# Designing a nanobody against a cyclophilin TM1367-like domain

Target, a cyclophilin TM1367-like domain-containing protein: MGKSIRIVSKGVVVEGRLNDSKTASEIEKLIPLVGRARTWGDEIYFPIPLDREIENGKETVEKGDIGYWPPGRALCLFFGPTPISAPGEIRPAGPVSVVGEMSGDLSALKNVKDGDEVKVEFAD

Starting nanobody, numbered sequentially rather than by an antibody scheme: QVQLVEYGGGSVQAGGYLRLSCVASGSTDSIIMTGWYRQAPGKERELVASIYSSGSINYADSVKGRFTISRDNAKNTVYLQMNSLKPEDTAVYYCAALTFFPRLTFYWGQGTQVTVSS

Structure prediction before any mutation:
């Protein structure tokens, strides 16, 4: 059973849940995470202090997925198409380990800009 | 900074073949995807084929089975073998590279014309 988390950036708060993957378990140990947002279409990503190889890599993801992208050592928040997505898909820059999912009104993440502080913390 | 140069465009009869190459230079270590895009007059630029650093390959449906993308990492070169060419394949073909450092960024070549006559 994965831990409940929230993602906070300025006035934006989004709830999520880590899954039970090994990568997600390692990320859980690093919470709270703090980074500076980088945007890429409807994706926010930022580096985290984790160096781990791909786990069950996904070349496309679903809206709301939280991924780990090994080349950037980055936590990735997917809330819509990326610049390389075909119609109807969400395609990361390369395979990601899906480590959780976000819920609620993900459109609020469109308000997060490059350089904004992003925090990932346990909910409750 | 990545620079991309396309080679191999030209004119060919329908049913013919061409091979395009894209040579990358500069900060090539951060390239995670190289692809071929095309733009016909009055149309939007569309993906034709892409190859990721992982080895994963994607094709547009319109070229699947006729075009093959491949990579020579030692030469920093990506190829597009174009077989069974149709007049509908007439376009300017652009090489593009996606780099990850310091941030995800697209770089584009100048383009090479491919003309397929019936």
């Amino acid at each position: 059973m994965g831990k409940s988390i929230r993602i906070v950036s300025k006035g934006v708060v989004v709830e999520g849940r880590l899954n039970d993957s090994k990568t997600a378990s390692e990320i859980e140990k690093l919470i709270p995470l703090v980074g500076r947002a980088r945007t890429w279409g409807d994706e926010i990503y930022f580096p985290i202090p984790l160096d781990r190889e791909i786990e069950n890599g996904k070349e496309t993801v679903e809206k709301g997925d939280i991924g780990y992208w090994p080349p950037g050592r980055a936590l990735c928040l997917f809330f819509g198409p990326t610049p390389i997505s075909a119609p109807g898909e969400i395609r990361p820059a390369g395979p990601v380990s899906v480590v959780g999912e976000m819920s609620g009104d993900l459109s609020a993440l469109k308000n997060v800009k490059d350089g904004d502080e992003v925090k990932v913390e346990f909910a409750d | 900074q990545v620079q991309l140069v396309e080679y191999g465009g030209g004119s060919v009869q329908a049913g013919g073949y061409l091979r395009l190459s894209c040579v990358a230079s500069g900060s090539t270590d951060s390239i995670i995807m190289t692809g071929w895009y095309r733009q016909a007059p009055g149309k939007e630029r569309e993906l034709v084929a892409s190859i990721y650093s992982s080895g994963s390959i994607n094709y547009a449906d319109s070229v699947k089975g006729r075009f093959t993308i491949s990579r020579d990492n030692a030469k920093n070169t990506v190829y597009l073998q174009m077989n069974s060419l149709k007049p509908e394949d007439t376009a300017v073909y652009y090489c593009a590279a996606l780099t990850f450092f310091p941030r995800l960024t697209f770089y584009w070549g100048q383009g090479t014309q491919v003309t397929v006559s019936s």

All structures and binding outcomes here are computed predictions, with no experimental measurement behind them.

## Positions in CDR2 and CDR3

Problem: Does N58Q, in the binder's CDR2, do anything to predicted binding?

Solution: Not really; it is neutral. Glutamine keeps the amide and adds one carbon of reach. Neither the starting design nor the mutant docks reliably, so there are no contacts to compare. The starting design serves as the parent sequence, the best so far, on which the next mutant is built.

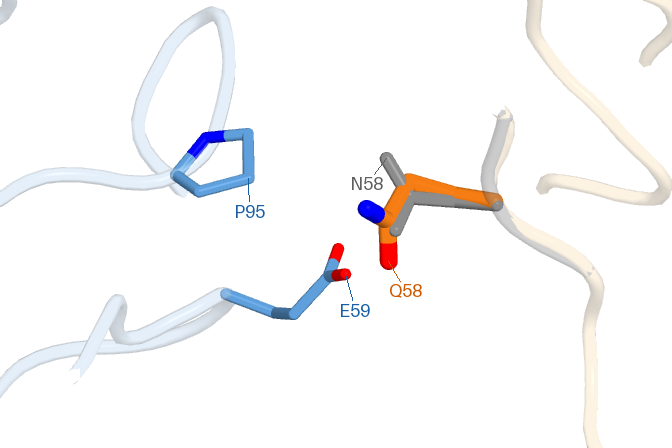
N58Q near target E59 and P95, with the old binder laid onto the new pose, the old side chain gray, the new one orange and target residues blue. In every panel, a dashed line is a polar contact in that particular model; the description keeps to bonds found in a majority of the models.

Problem: What is the call on L104Y, in the binder's CDR3: keep, cut or indifferent?

Solution: Cut; predicted binding worsens. A branched aliphatic side chain becomes a larger ring with a polar hydroxyl. The placement on the target is uncertain both before and after, so contacts cannot explain the loss. L104 stays.

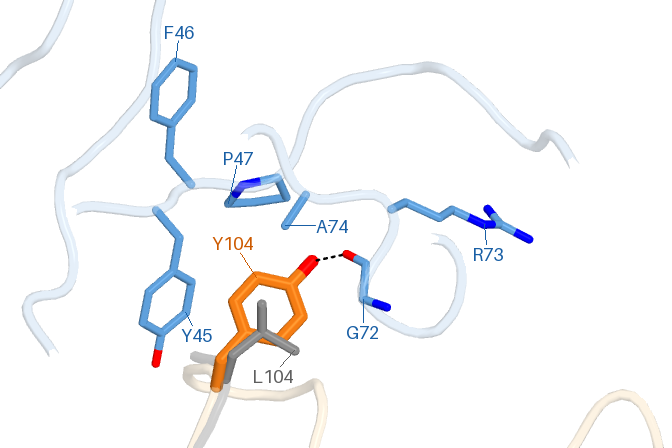
L104Y near target Y45, F46 and P47, with the old binder laid onto the new pose.

Problem: Does Y52R, in the binder's CDR2, weaken or strengthen predicted binding?

Solution: It strengthens it, and a credible complex appears where tyrosine gives none. Binder R52 forms a salt bridge with target E59, hydrogen-bonds to the backbone of target P92 and rests against target G94, despite the like charge of target R91 nearby. A long, flexible side chain may suit these loops better than a rigid ring. This mutant becomes the parent sequence.

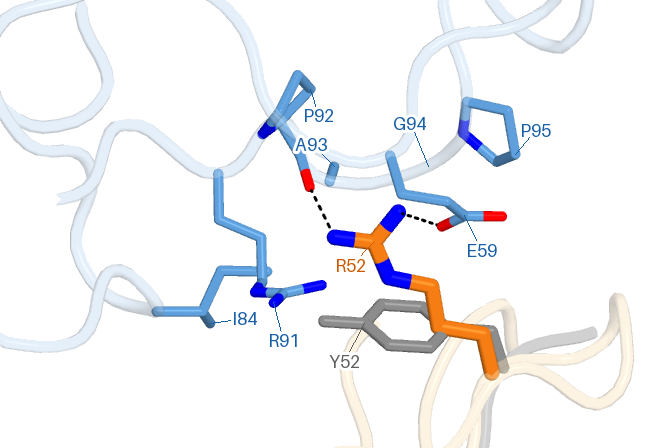
Y52R among target E59, R91, P92 and G94.

## Contacts across the CDR loops

Problem: Does M33L, in the binder's CDR1, improve predicted binding?

Solution: No, it stays about the same. Methionine lies against target I84, which the shorter leucine only grazes. Meanwhile, binder R52 gains a hydrogen bond to the backbone of target A93, and the two small changes may offset each other. M33 stays.

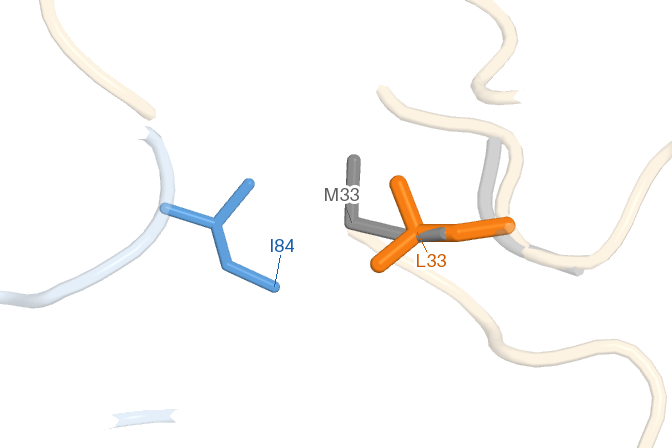
M33L beside target I84.

Problem: Is I32V+S56P+L104I, with one substitution in each binder CDR, predicted to be a help, a hindrance or neither?

Solution: A large hindrance, and the docking becomes unreliable. In the parent sequence, I32 contacts target W69 and A93, and S56 brushes target E59. Binder L104 nestles among target W40, Y45, W69 and A93, with a backbone hydrogen bond to Y45. Valine shortens a side chain, proline constrains the backbone and isoleucine moves a branch point. Any of these could be responsible, and none is kept.

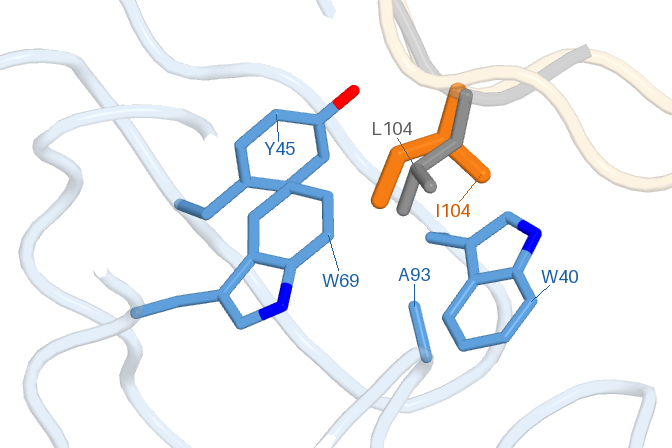
L104I among target W40, Y45, W69 and A93.

Problem: Determine whether predicted binding rises after R52L in the binder.

Solution: No, it falls sharply, and no dependable complex remains. Leucine cannot reproduce arginine's salt bridge to target E59 or its hydrogen bond to the backbone of target P92. This parent sequence may rely on those links, or the shorter, branched side chain may simply fit poorly. R52 stays.

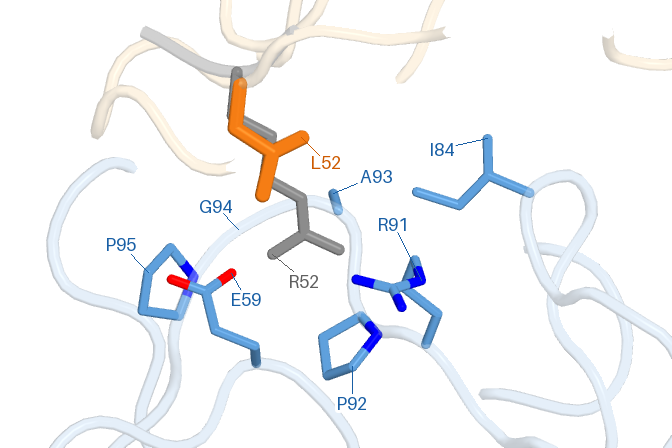
R52L near target E59, R91 and P92, with the mutant laid onto the earlier design's pose.

Problem: Does R52Y+L98F+R103T, in the binder's CDR2 and CDR3, do anything to predicted binding?

Solution: Yes, it weakens it greatly, leaving the binder's placement uncertain. The mutant removes the arginines behind two salt bridges, binder R52 to target E59 and binder R103 to target D114. It also puts a ring where binder L98 meets target W40 and A93. Undoing the earlier gain at position 52 is a plausible cause, but its share is not isolated. The parent sequence stands.

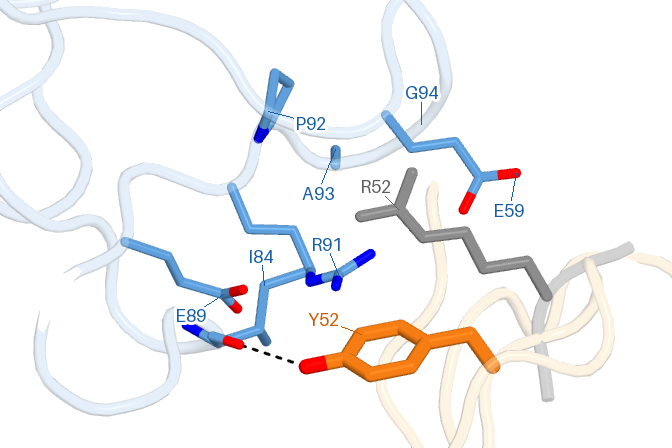
R52Y near target E59, R91, P92 and G94.

## The target's I84 loop and E59 edge

Problem: Keep, cut or indifferent: what is the call on F106M, in the binder's CDR3?

Solution: Keep; predicted binding improves greatly. Both side chains lie against target I84, and the visible changes are elsewhere. In the binder's framework, Y37 gains a hydrogen bond to the backbone of target P83, and L47 settles against target S85 and A86. Binder I32 leaves target W69 and A93, and binder R52 leaves target G94. The slimmer, more flexible methionine probably lets the framework seat against this target loop. This mutant is the new parent sequence.

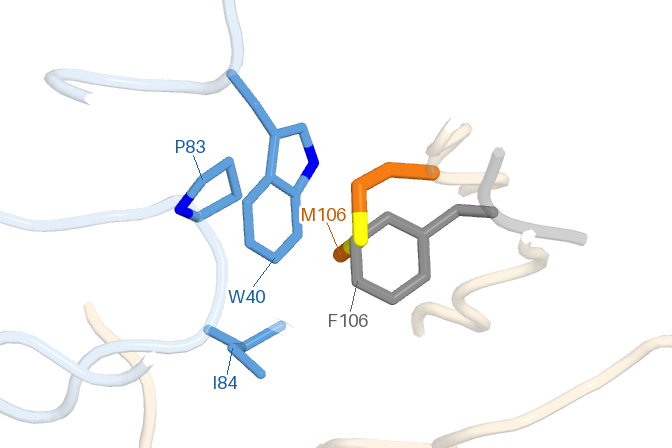
F106M beside target W40, P83 and I84.

Problem: Does S56K, in the binder's CDR2, weaken or strengthen predicted binding?

Solution: It weakens it greatly. Serine has no consistent target contact here, and lysine only skims target E59, without a salt bridge. The newly gained framework contacts vanish: binder Y37 loses target P83, and binder L47 loses target S85 and A86. That loss may account for the drop, though the contacts do not show how lysine causes it. S56 stays.

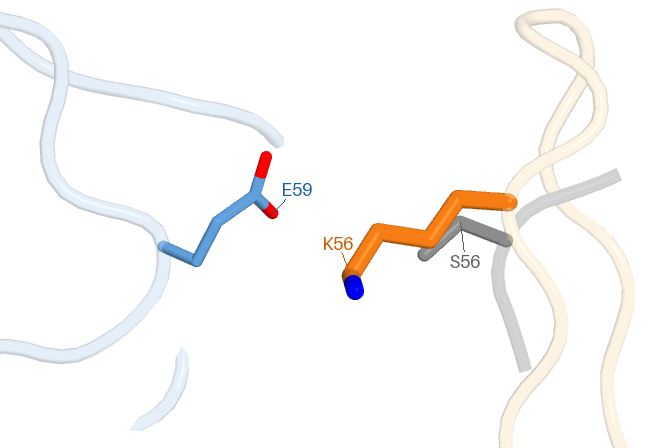
S56K near target E59.

Problem: Does R52M+S53K+I57L, all in the binder's CDR2, improve predicted binding?

Solution: Yes, it goes up, although the contacts do not explain why. Binder R52 gives up its salt bridge to target E59 and its hydrogen bonds to the backbone of target P92 and A93, while M52 just brushes A93. Binder positions 53 and 57 make no lasting contact before or after, and binder L98 loses target A93.

Methionine keeps a long, unbranched shape and removes the charge near target R91, which may help, but no single substitution can be credited. The salt bridge is evidently dispensable in this setting. All three substitutions enter the parent sequence.

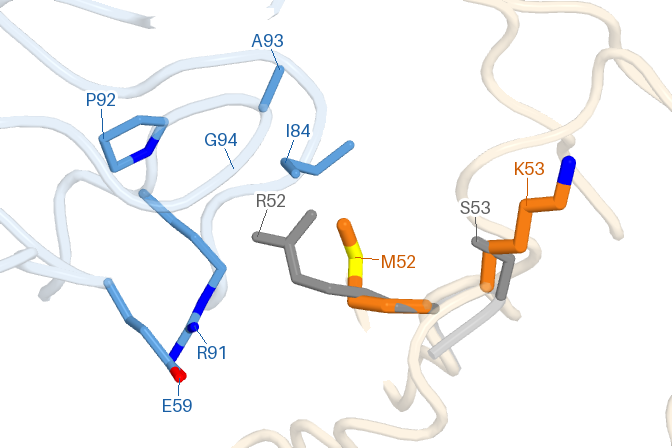
R52M and S53K, shown with target E59, R91, P92 and A93.

Problem: On this new parent sequence, is S56K predicted to be a help, a hindrance or neither?

Solution: Neither, really. Binder S56 lightly touches target E59, whereas K56 lies against it and forms a salt bridge. With R52 gone, E59 may be freer to pair, but the cost of ordering a lysine and stripping away water could cancel the benefit. The same substitution thus fares differently with different neighbors. S56 stays.

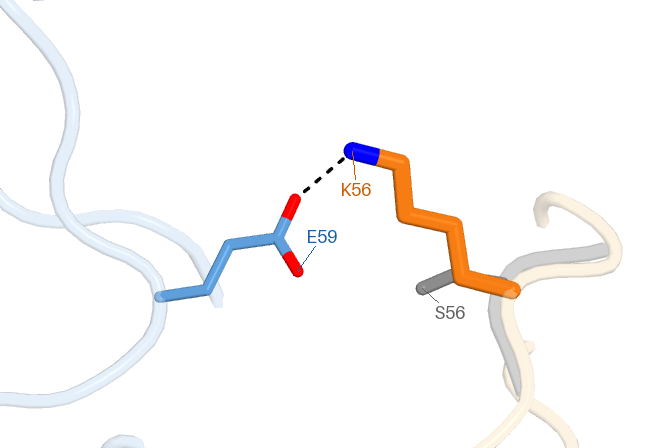
S56K beside target E59.

## The target's aromatic patch and its rim

Problem: Determine whether predicted binding rises after M33K+L98I+F100I, in the binder's CDR1 and CDR3.

Solution: No, it falls sharply. Binder position 33 trades a nonpolar contact with target I84 for a hydrogen bond to the backbone of target A93. Binder I98 still meets target W40 and I84, while binder I100 keeps target W69 and P71 but loses G72.

Binder I32 regains target W69, but binder Y37, E46 and L47 lose target P83, P87 and S85, respectively. A charge beside the nonpolar I84 may unsettle the framework's grip, although the three substitutions cannot be separated. None is kept.

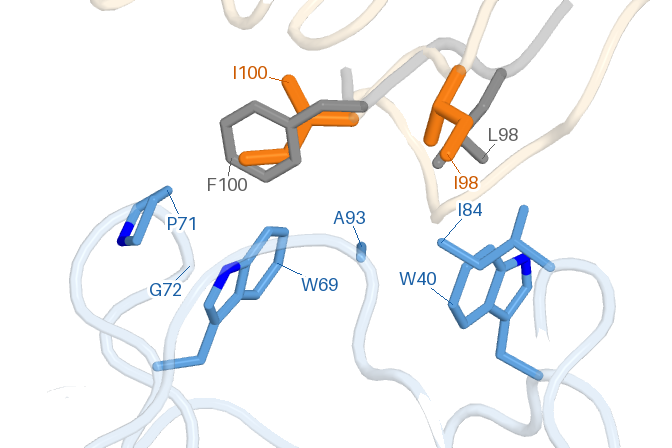
F100I and L98I near target W40, W69, P71, G72 and I84.

Problem: Does F100H, in the binder's CDR3, do anything to predicted binding?

Solution: Not really; it is neutral. Phenylalanine covers target W69, P71 and G72, while the smaller, more polar histidine holds only W69. Binder L98 regains target A93. A ring against the tryptophan may be enough here, with the other two contacts adding little. F100 stays.

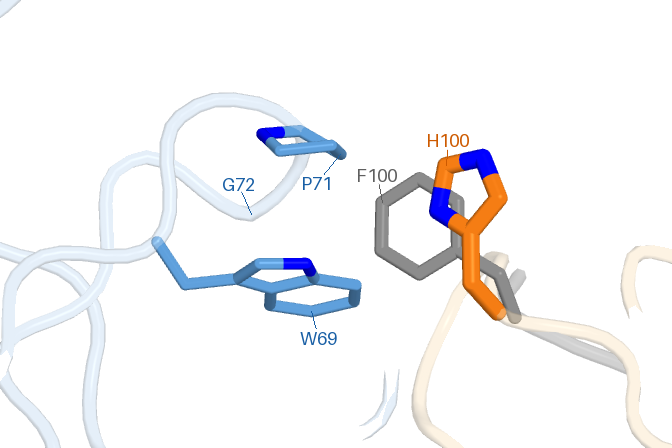
F100H near target W69, P71 and G72.

Problem: Is R103L, in the binder's CDR3, one to keep, cut or regard with indifference?

Solution: Indifferent; predicted binding is flat. Leucine preserves the contact with target R38 but loses the salt bridge to target D114. Binder L98 picks up target A93, and binder F100 lets go of target P71. The salt bridge seems to add little overall, perhaps because arginine also brings like charge close to target R38. R103 stays.

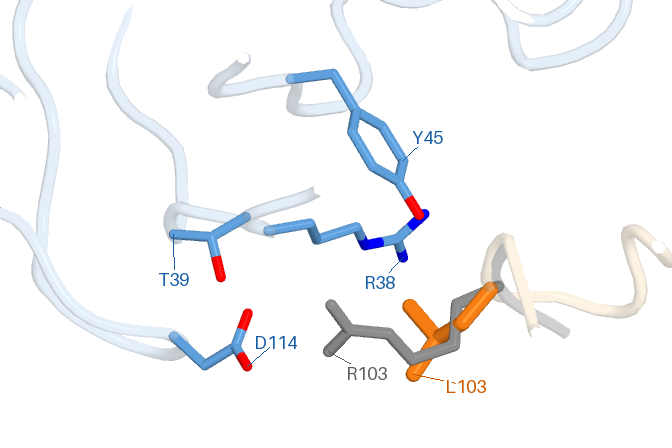
R103L near target R38 and D114.

Problem: Does L104A, in the binder's CDR3, weaken or strengthen predicted binding?

Solution: It weakens it greatly, and the binder no longer docks reliably. Leucine fills the space among target W40, Y45, W69 and A93, most of which alanine's methyl would leave empty. Alanine could in principle keep the backbone hydrogen bond to target Y45, so lost nonpolar contact is the likelier cause. L104 stays.

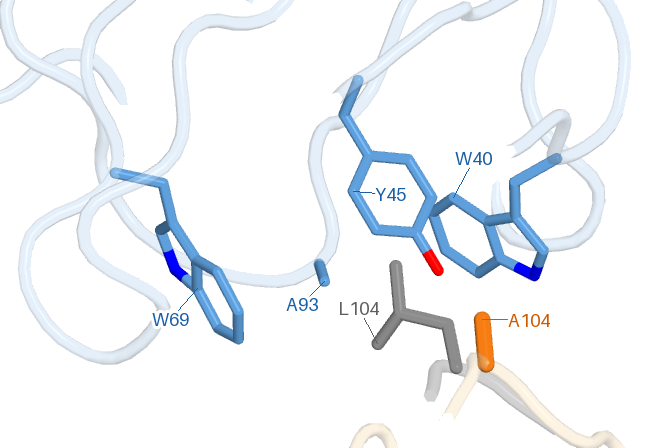
L104A among target W40, Y45, W69 and A93.

## What the target wants

The best design carries Y52M+S53K+I57L+F106M relative to the start. It has far better predicted binding and a confidently modelled interface.

Final sequence: QVQLVEYGGGSVQAGGYLRLSCVASGSTDSIIMTGWYRQAPGKERELVASIMKSGSLNYADSVKGRFTISRDNAKNTVYLQMNSLKPEDTAVYYCAALTFFPRLTMYWGQGTQVTVSS

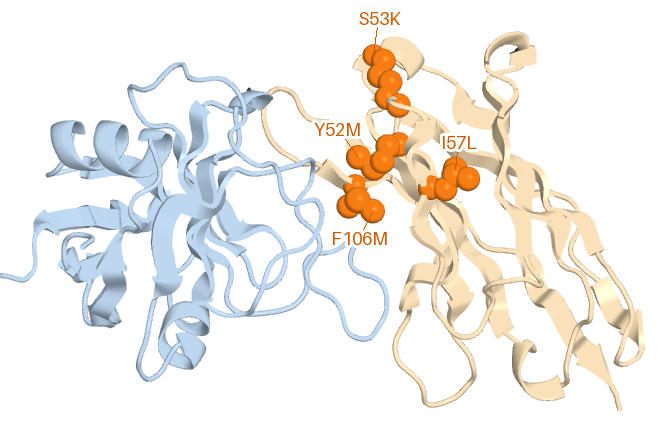
The final complex, with the target pale blue, the binder pale orange and side chains that differ from the start as orange spheres.

The predictions favor a nonpolar CDR3 against the target's aromatic patch. Binder L104 appears to be the anchor among target W40, Y45, W69 and A93, and every mutant replacing it fares worse. Binder L98 adds contact with target W40 and I84, while either phenylalanine or histidine at binder position 100 serves against target W69.

Along the target loop from P83 to P87, they favor methionine over phenylalanine at binder position 106, a nonpolar residue at 33, and close framework contact through binder Y37, E46 and L47. Binder N58 hydrogen-bonds to target E89 and R91, though its value in the docked design is untested. The better designs have a long, unbranched side chain at binder position 52, arginine or methionine, with methionine tested only alongside K53 and L57.

The predictions argue against shrinking or enlarging binder L104, placing leucine or tyrosine at binder position 52, and disturbing the framework contacts. They also give little reason to chase salt bridges: adding one from binder position 56 or removing one from 103 leaves predicted binding about the same.